# Editing a nanobody against a Mesorhizobium Rap1a domain protein

The starting design is a nanobody that rests all three of its binding loops on a largely helical surface of its target, a Rap1a immunity protein domain-containing protein from an unclassified Mesorhizobium.

Target sequence: MRASFVSLLFIAMSIGGANADATRDAYEACLDAGFQKFKDLCEPADLVARTVAFECNPQLYDLIRSMPRFETTDKVTLAQKLDKEEEIIAHVLEYRLQHPCRIN

Starting nanobody: EVQLVESGGGVVQPGGSLRLSCAASGFTFAFYDMSWVRQAPGKGPEWVSSIKGSGGKILYADSVKGRFTISRDNSKNTLYLQMNSLRPEDTALYYCARDDLLGGPGTYDVSSQGTLVTVSS

Predicted complex (target, then binder):
Amino acid sequence: MRASFVSLLFIAMSIGGANADATRDAYEACLDAGFQKFKDLCEPADLVARTVAFECNPQLYDLIRSMPRFETTDKVTLAQKLDKEEEIIAHVLEYRLQHPCRIN
Amino acid sequence: EVQLVESGGGVVQPGGSLRLSCAASGFTFAFYDMSWVRQAPGKGPEWVSSIKGSGGKILYADSVKGRFTISRDNSKNTLYLQMNSLRPEDTALYYCARDDLLGGPGTYDVSSQGTLVTVSS
């Protein structure tokens, strides 16, 4: 298998600016840290997910700024793809199957 | 270290079925969209199917729609491709790929080495 097409694209687009791999890693780390911080909080999963996503918005904006040049339509579509709120909701709910929030 | 390891390839007759698995490690699997890609002998890579990290959105190439089913089990860090009604033209090296969080079509940042699927009489 050759190196991914993505790696070549990001190298060409990252000259003189933020490293796309580094901004991706920072965003993932922020989301995971937010999940770990709030996972045992027994609030609605969508509220937990929105809080984590909001806390990581600075990292999301850094990631978006590191992306290859694109038209406004492509940027909006890309931001919608990067919106991880749904993934965090699912991750919280999966965690709660093993760690029920309310024990009576 | 980020790794994707696939299994489940083999030789089947036309009309047969196979289930491919892709075990992921070294990253938070649930946060990443995942794809299956195939490469037939002498041809370029062809996208087969994608699934959102949550499992909430699934896309298929027209050539496999209705015959293949992508799924994931985030508790096991595993991606699956159920391939039914296989045809000789499905013969290819199949590999799984992690979609880049940066997005965009065909922007994979990690891929597996691939497992060969041969459909022949």

Numbering runs sequentially along each chain and follows no antibody scheme. Nothing here is measured in a lab: the structures are computer predictions, and each effect is judged from them.

In CDR1, T28 and Y32 hydrogen-bond to target E28, while F31 lies against target L31, D32 and H91. In CDR2, K52 and S54 meet the acidic patch of target E86 and E87. CDR3 sets L101 against target R24 and K84, and L102 against target L63 and M67. Each candidate is built on the baseline, meaning the best design so far, and compared with it.

## The CDR3 loop

The first candidate combines L101N and P105W, and predicted affinity decreases. L101 had rested on target R24 and K84, whose long side chains offer nonpolar surface below their charged tips, while P105 had no consistent partner. The variant has no reliable modelled pose. A shorter, polar residue at 101 or a bulky replacement for the proline could each be responsible.

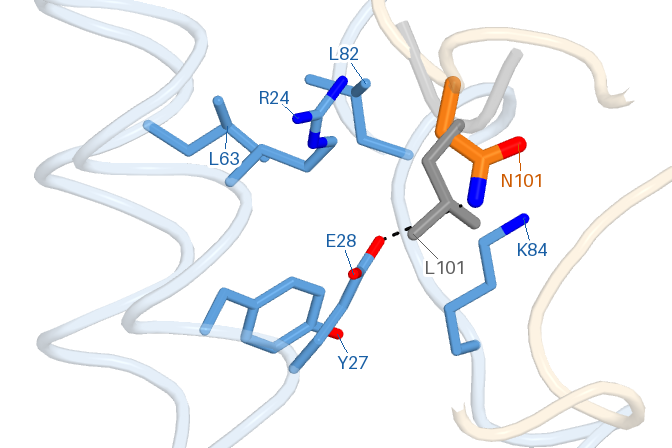
L101N near target R24, L82 and K84, with the old side chain in gray, the new one in orange and target residues in blue. In every panel, a dashed line is a polar contact in that particular model; only those that persist from model to model count as bonds in the text.

Next come D100N and G104P, which together are predicted to be helpful. D100 only grazed target R24, and N100 is similarly marginal near target A12 and I15. G104 hardly reached target K81, whereas P104 lies against target F70, and proline rings often pair well with aromatic faces. The nanobody shifts, losing the salt bridge from its D33 to target K84. The proline contact is a plausible source of the gain, but this pair cannot separate the edits. Both enter the baseline.

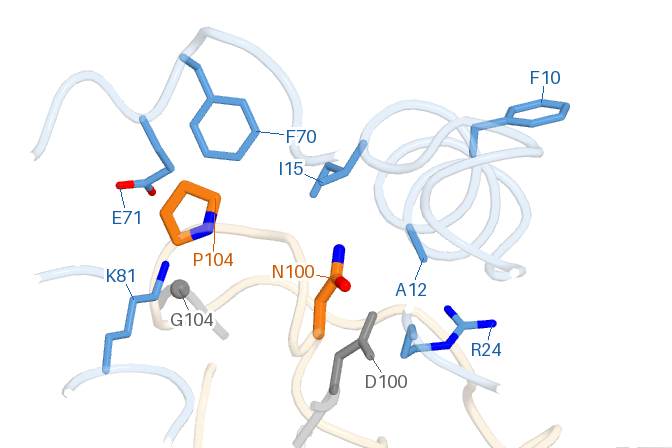
D100N and G104P, with target residues including A12, I15, R24, F70 and K81.

## CDR1 and the acidic helix face

With T28R, predicted affinity increases. Threonine hydrogen-bonded to target E28, while the longer, positively charged arginine forms salt bridges with both target E28 and D32, one helical turn apart. As the pose adjusts, binder F31 trades target D32 for E28 and K84, and binder G103 gains a backbone hydrogen bond to target K81. Charge matching probably contributes, along with the new seating. R28 is carried forward.

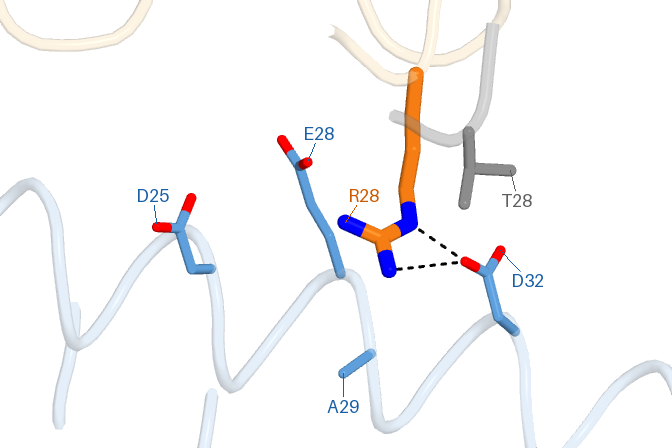
T28R beside target D25, E28, A29 and D32.

## The CDR3 leucines and the neighbouring loops

Pairing S54Y in CDR2 with L101N is predicted to be very harmful. In the baseline, S54 fits against target E86 and E87, and L101 contacts target R24 and L82 with a backbone hydrogen bond to K81. The variant cannot be placed with confidence. Tyrosine may crowd the acidic patch, and asparagine may give up useful nonpolar contact. Both candidates containing L101N fare poorly, though neither tests it alone.

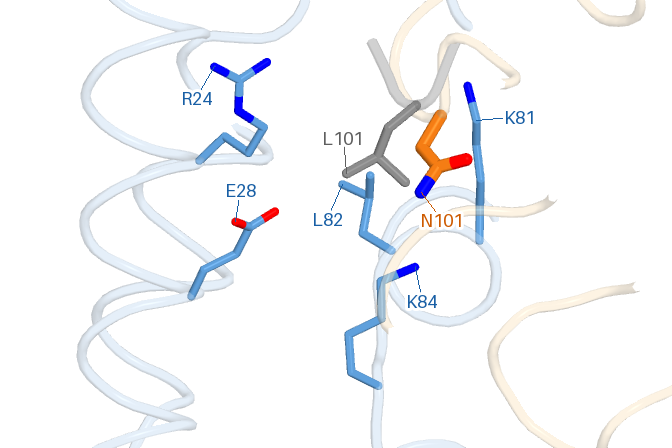
L101N laid onto the earlier design's pose, near target R24, K81, L82 and K84.

Another candidate makes the reversion R28T alongside L102G, and predicted affinity decreases sharply. T28 only brushes the target acids that arginine had bridged. L102 had been lying on target A20 and M67, and glycine, with no side chain, scarcely reaches target L63 and M67. The pose moves and binder G103 loses its bond to target K81. Charge pairing and hydrophobic contact disappear together, so the cost cannot be divided between them.

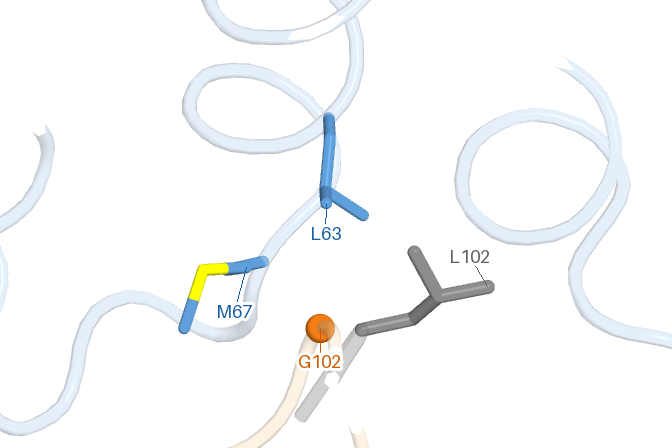
L102G near target L63 and M67, with the old binder laid onto the new pose.

L102F on its own is predicted to be strongly harmful. Leucine's contacts with target A20 and M67 give way to a complex too uncertain to interpret. Since phenylalanine is also hydrophobic, the likely issue is shape: a broad, rigid ring may not settle where a branched aliphatic side chain does.

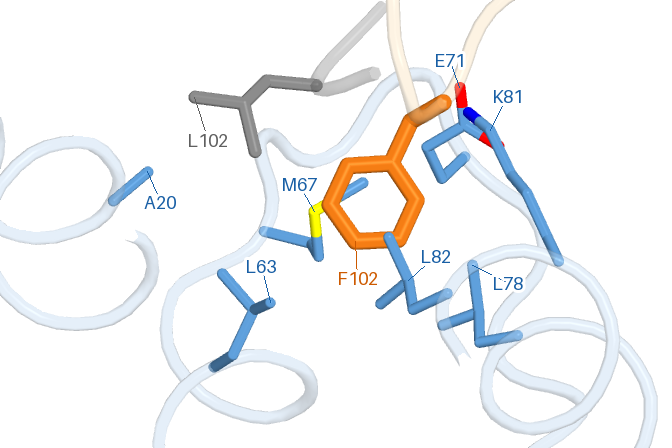
L102F laid onto the earlier design's pose, among target residues including A20, L63, M67 and L82.

Combining R28I with L102G brings a large decrease in predicted affinity. I28 touches target E28 and makes a backbone hydrogen bond to it, but cannot form arginine's salt bridges. G102 merely skims target L63, M67 and P68. The shifted pose restores the salt bridge between binder D33 and target K84 while breaking the bond between binder G103 and target K81. The recovered contacts apparently fall well short of replacing those lost.

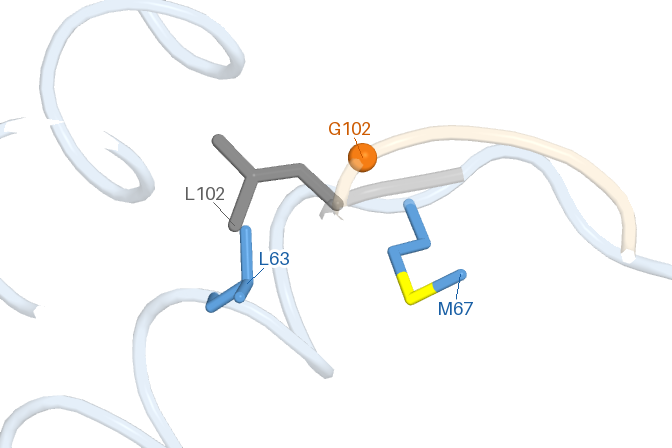
L102G beside target L63 and M67, shown with the old binder placed on this candidate's pose.

A30I in CDR1 together with L102F is predicted to be harmful. A30 hardly reached target E87, whereas I30 rests on target E87 and H91. F102 keeps target M67 and exchanges A20 for R24 and P68, but the nanobody moves and its P104 comes off target F70. The ring may be accommodated at the expense of the rest of the loop. The decrease is milder than with L102F alone, and the baseline stays unchanged.

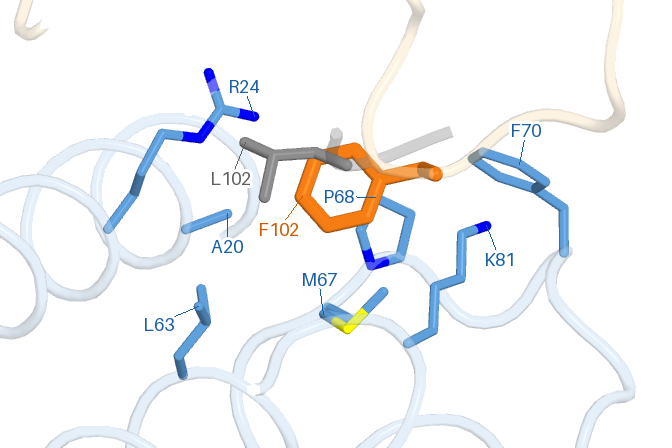
L102F with target residues including A20, R24, M67, P68 and F70.

## CDR1 and CDR2 across the target helices

For F31M with S54W, predicted affinity decreases steeply. F31 had contacted target E28, L31 and K84, with a backbone hydrogen bond to K84, and S54 had sat close to target E86 and E87. No dependable pose emerges for the variant. Flexible methionine may be a poor substitute for the flat ring, tryptophan may be too large for the serine's space, or both.

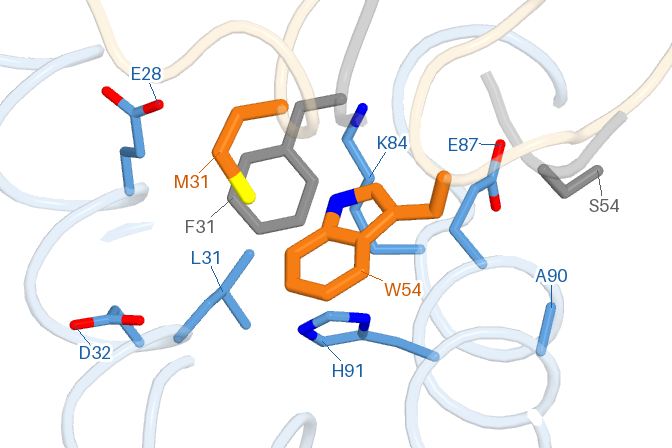
F31M and S54W, with target residues including E28, L31, K84, E87 and H91.

The single edit R28P is predicted to be harmful. Proline still touches target E28, but the salt bridges to target E28 and D32 are gone, and binder F31 slips off target E28 as the pose changes. This fits a preference for a long, positive side chain here, although proline's restricted backbone could add a cost of its own.

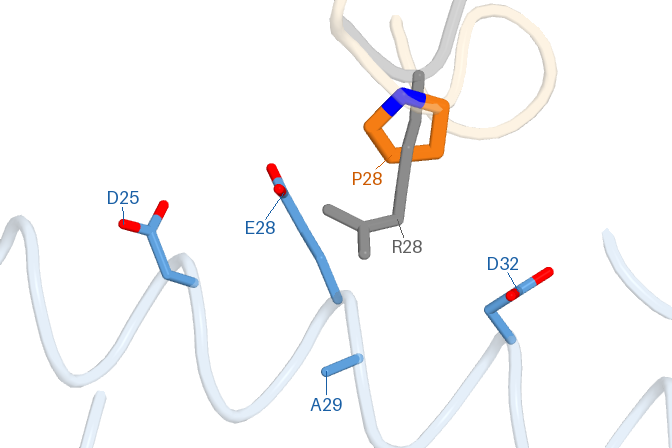
R28P facing target D25, E28, A29 and D32.

Taken alone, A30I is predicted to be helpful. Alanine's methyl group only just reached target E87, while isoleucine extends onto both target E87 and H91, with no notable change elsewhere. It probably fills spare room against the glutamate's carbon chain and the histidine ring, since even polar residues offer surface for packing. The earlier pairing with L102F had masked this benefit. I30 joins R28, N100 and P104 in the baseline.

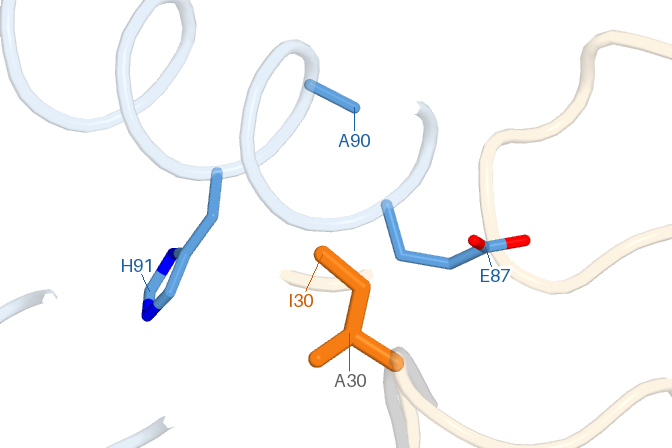
A30I near target E87, A90 and H91, with the old binder laid onto the new pose.

One position along, F31T is predicted to be very harmful. Phenylalanine spans target E28 and L31 on one helical stretch and K84 on another. The threonine variant yields no trustworthy arrangement of the two proteins, but a short, branched side chain seems unlikely to cover the same surface.

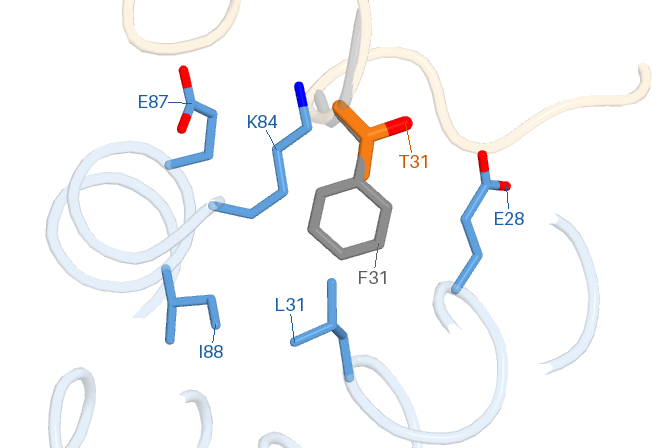
F31T laid onto the earlier design's pose, near target E28, L31, K84, E87 and I88.

## The CDR3 turn

With G103V, predicted affinity decreases greatly. Glycine made a backbone hydrogen bond to target K81, and valine instead leans on target F70. In the shifted pose, binder L101 also loses its contact with target R24 and its own backbone bond to K81. Glycine permits backbone angles that valine resists, so the edit may reshape the turn, gaining a hydrophobic contact while unseating a nearby residue.

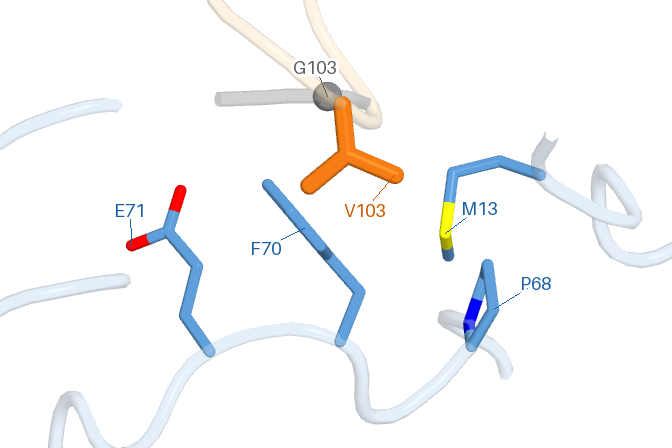
G103V with target M13, P68, F70 and E71.

The reversion P104G is predicted to be harmful. The contact with target F70 disappears, glycine only grazes target E71, and the nanobody shifts. Because N100 stays in place, this candidate isolates a contribution from P104, probably through ring packing, loop stiffening or both. Whether D100N adds anything remains unresolved.

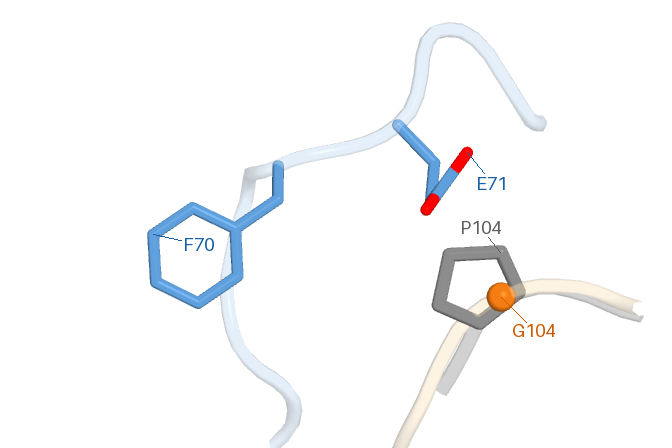
P104G beside target F70 and E71.

## The middle of CDR1

F31N produces a large decrease in predicted affinity. The baseline's ring lies across target E28, L31 and K84, whereas the asparagine variant has no convincing placement. An amide could in principle hydrogen-bond to the charged neighbours, but it offers much less nonpolar surface, which appears to matter more here.

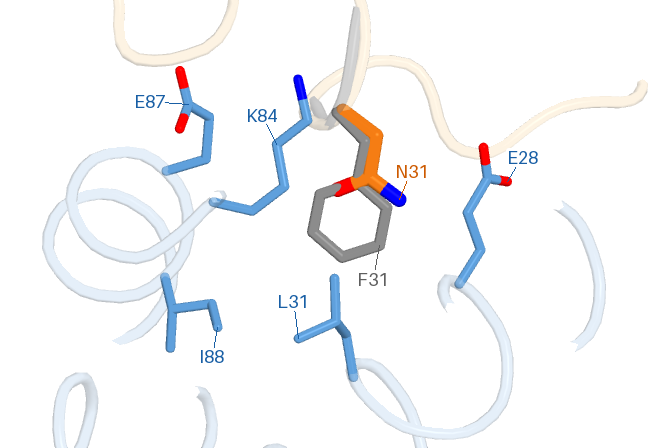
F31N laid onto the earlier design's pose, with target E28, L31, K84, E87 and I88.

The F31R candidate is predicted to be strongly harmful. Arginine has length and a charge opposite to target E28, yet phenylalanine's contacts are replaced by no reliable pose. Target K84 may repel it, and target L31 is better suited to a nonpolar partner. Loss of the aromatic ring is the feature common to every edit tried at this position.

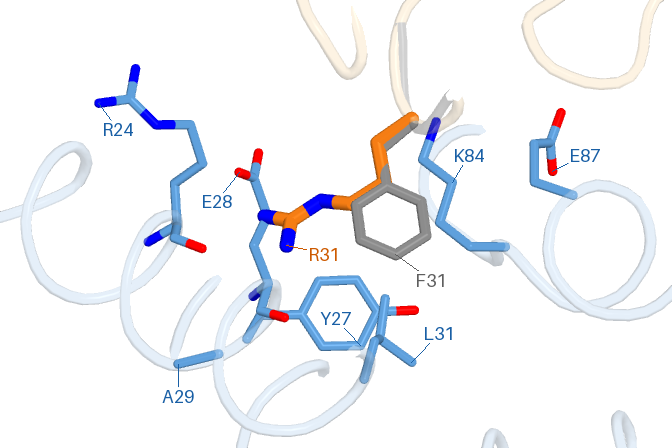
F31R laid onto the earlier design's pose, among target residues including R24, E28, L31 and K84.

## What this target wants from a binder

The best design overall carries T28R, A30I, D100N and G104P. Its predicted affinity is far higher than that of the start, and its interface is modelled with confidence.

Final nanobody: EVQLVESGGGVVQPGGSLRLSCAASGFRFIFYDMSWVRQAPGKGPEWVSSIKGSGGKILYADSVKGRFTISRDNSKNTLYLQMNSLRPEDTALYYCARDNLLGPPGTYDVSSQGTLVTVSS

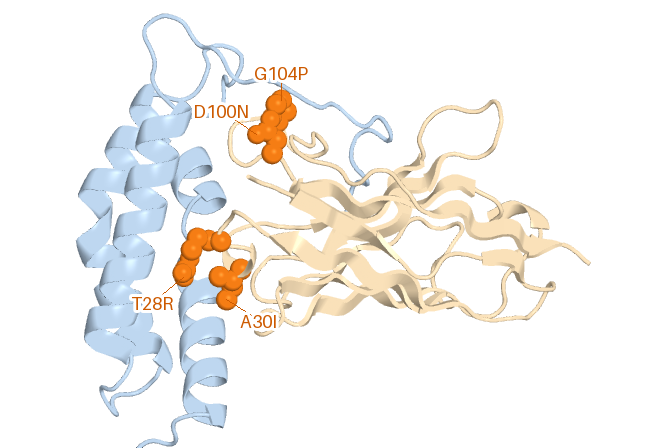
The whole final complex, with the target in pale blue, the binder in pale orange and side chains that differ from the start as orange spheres.

In CDR1, the predictions favor a long, positive side chain at 28, facing target E28 and D32; in the final model, R28 keeps the salt bridge to D32. They favor isoleucine over alanine at 30, against target E87 and H91, and phenylalanine at 31, across target E28, L31 and K84.

In CDR3, they favor leucine at 101, against target R24 and L82, although the evidence comes only from paired edits. Leucine is also preferred at 102, where it ends up contacting target M13, A20, R24 and M67. The turn does best with glycine at 103, bonded through the backbone to target K81, and proline at 104, against target F70. Elsewhere, binder Y32, K52 and S75 make polar contacts with target E28, E87 and E94 respectively, but their importance is untested.

The predictions argue against removing the charge at binder position 28, replacing F31 with a polar or charged residue, putting phenylalanine at 102, adding a branched side chain at 103 or returning 104 to glycine. Asparagine at 101, glycine at 102 and large aromatics at 54 are also suspect, though each appears only alongside another edit.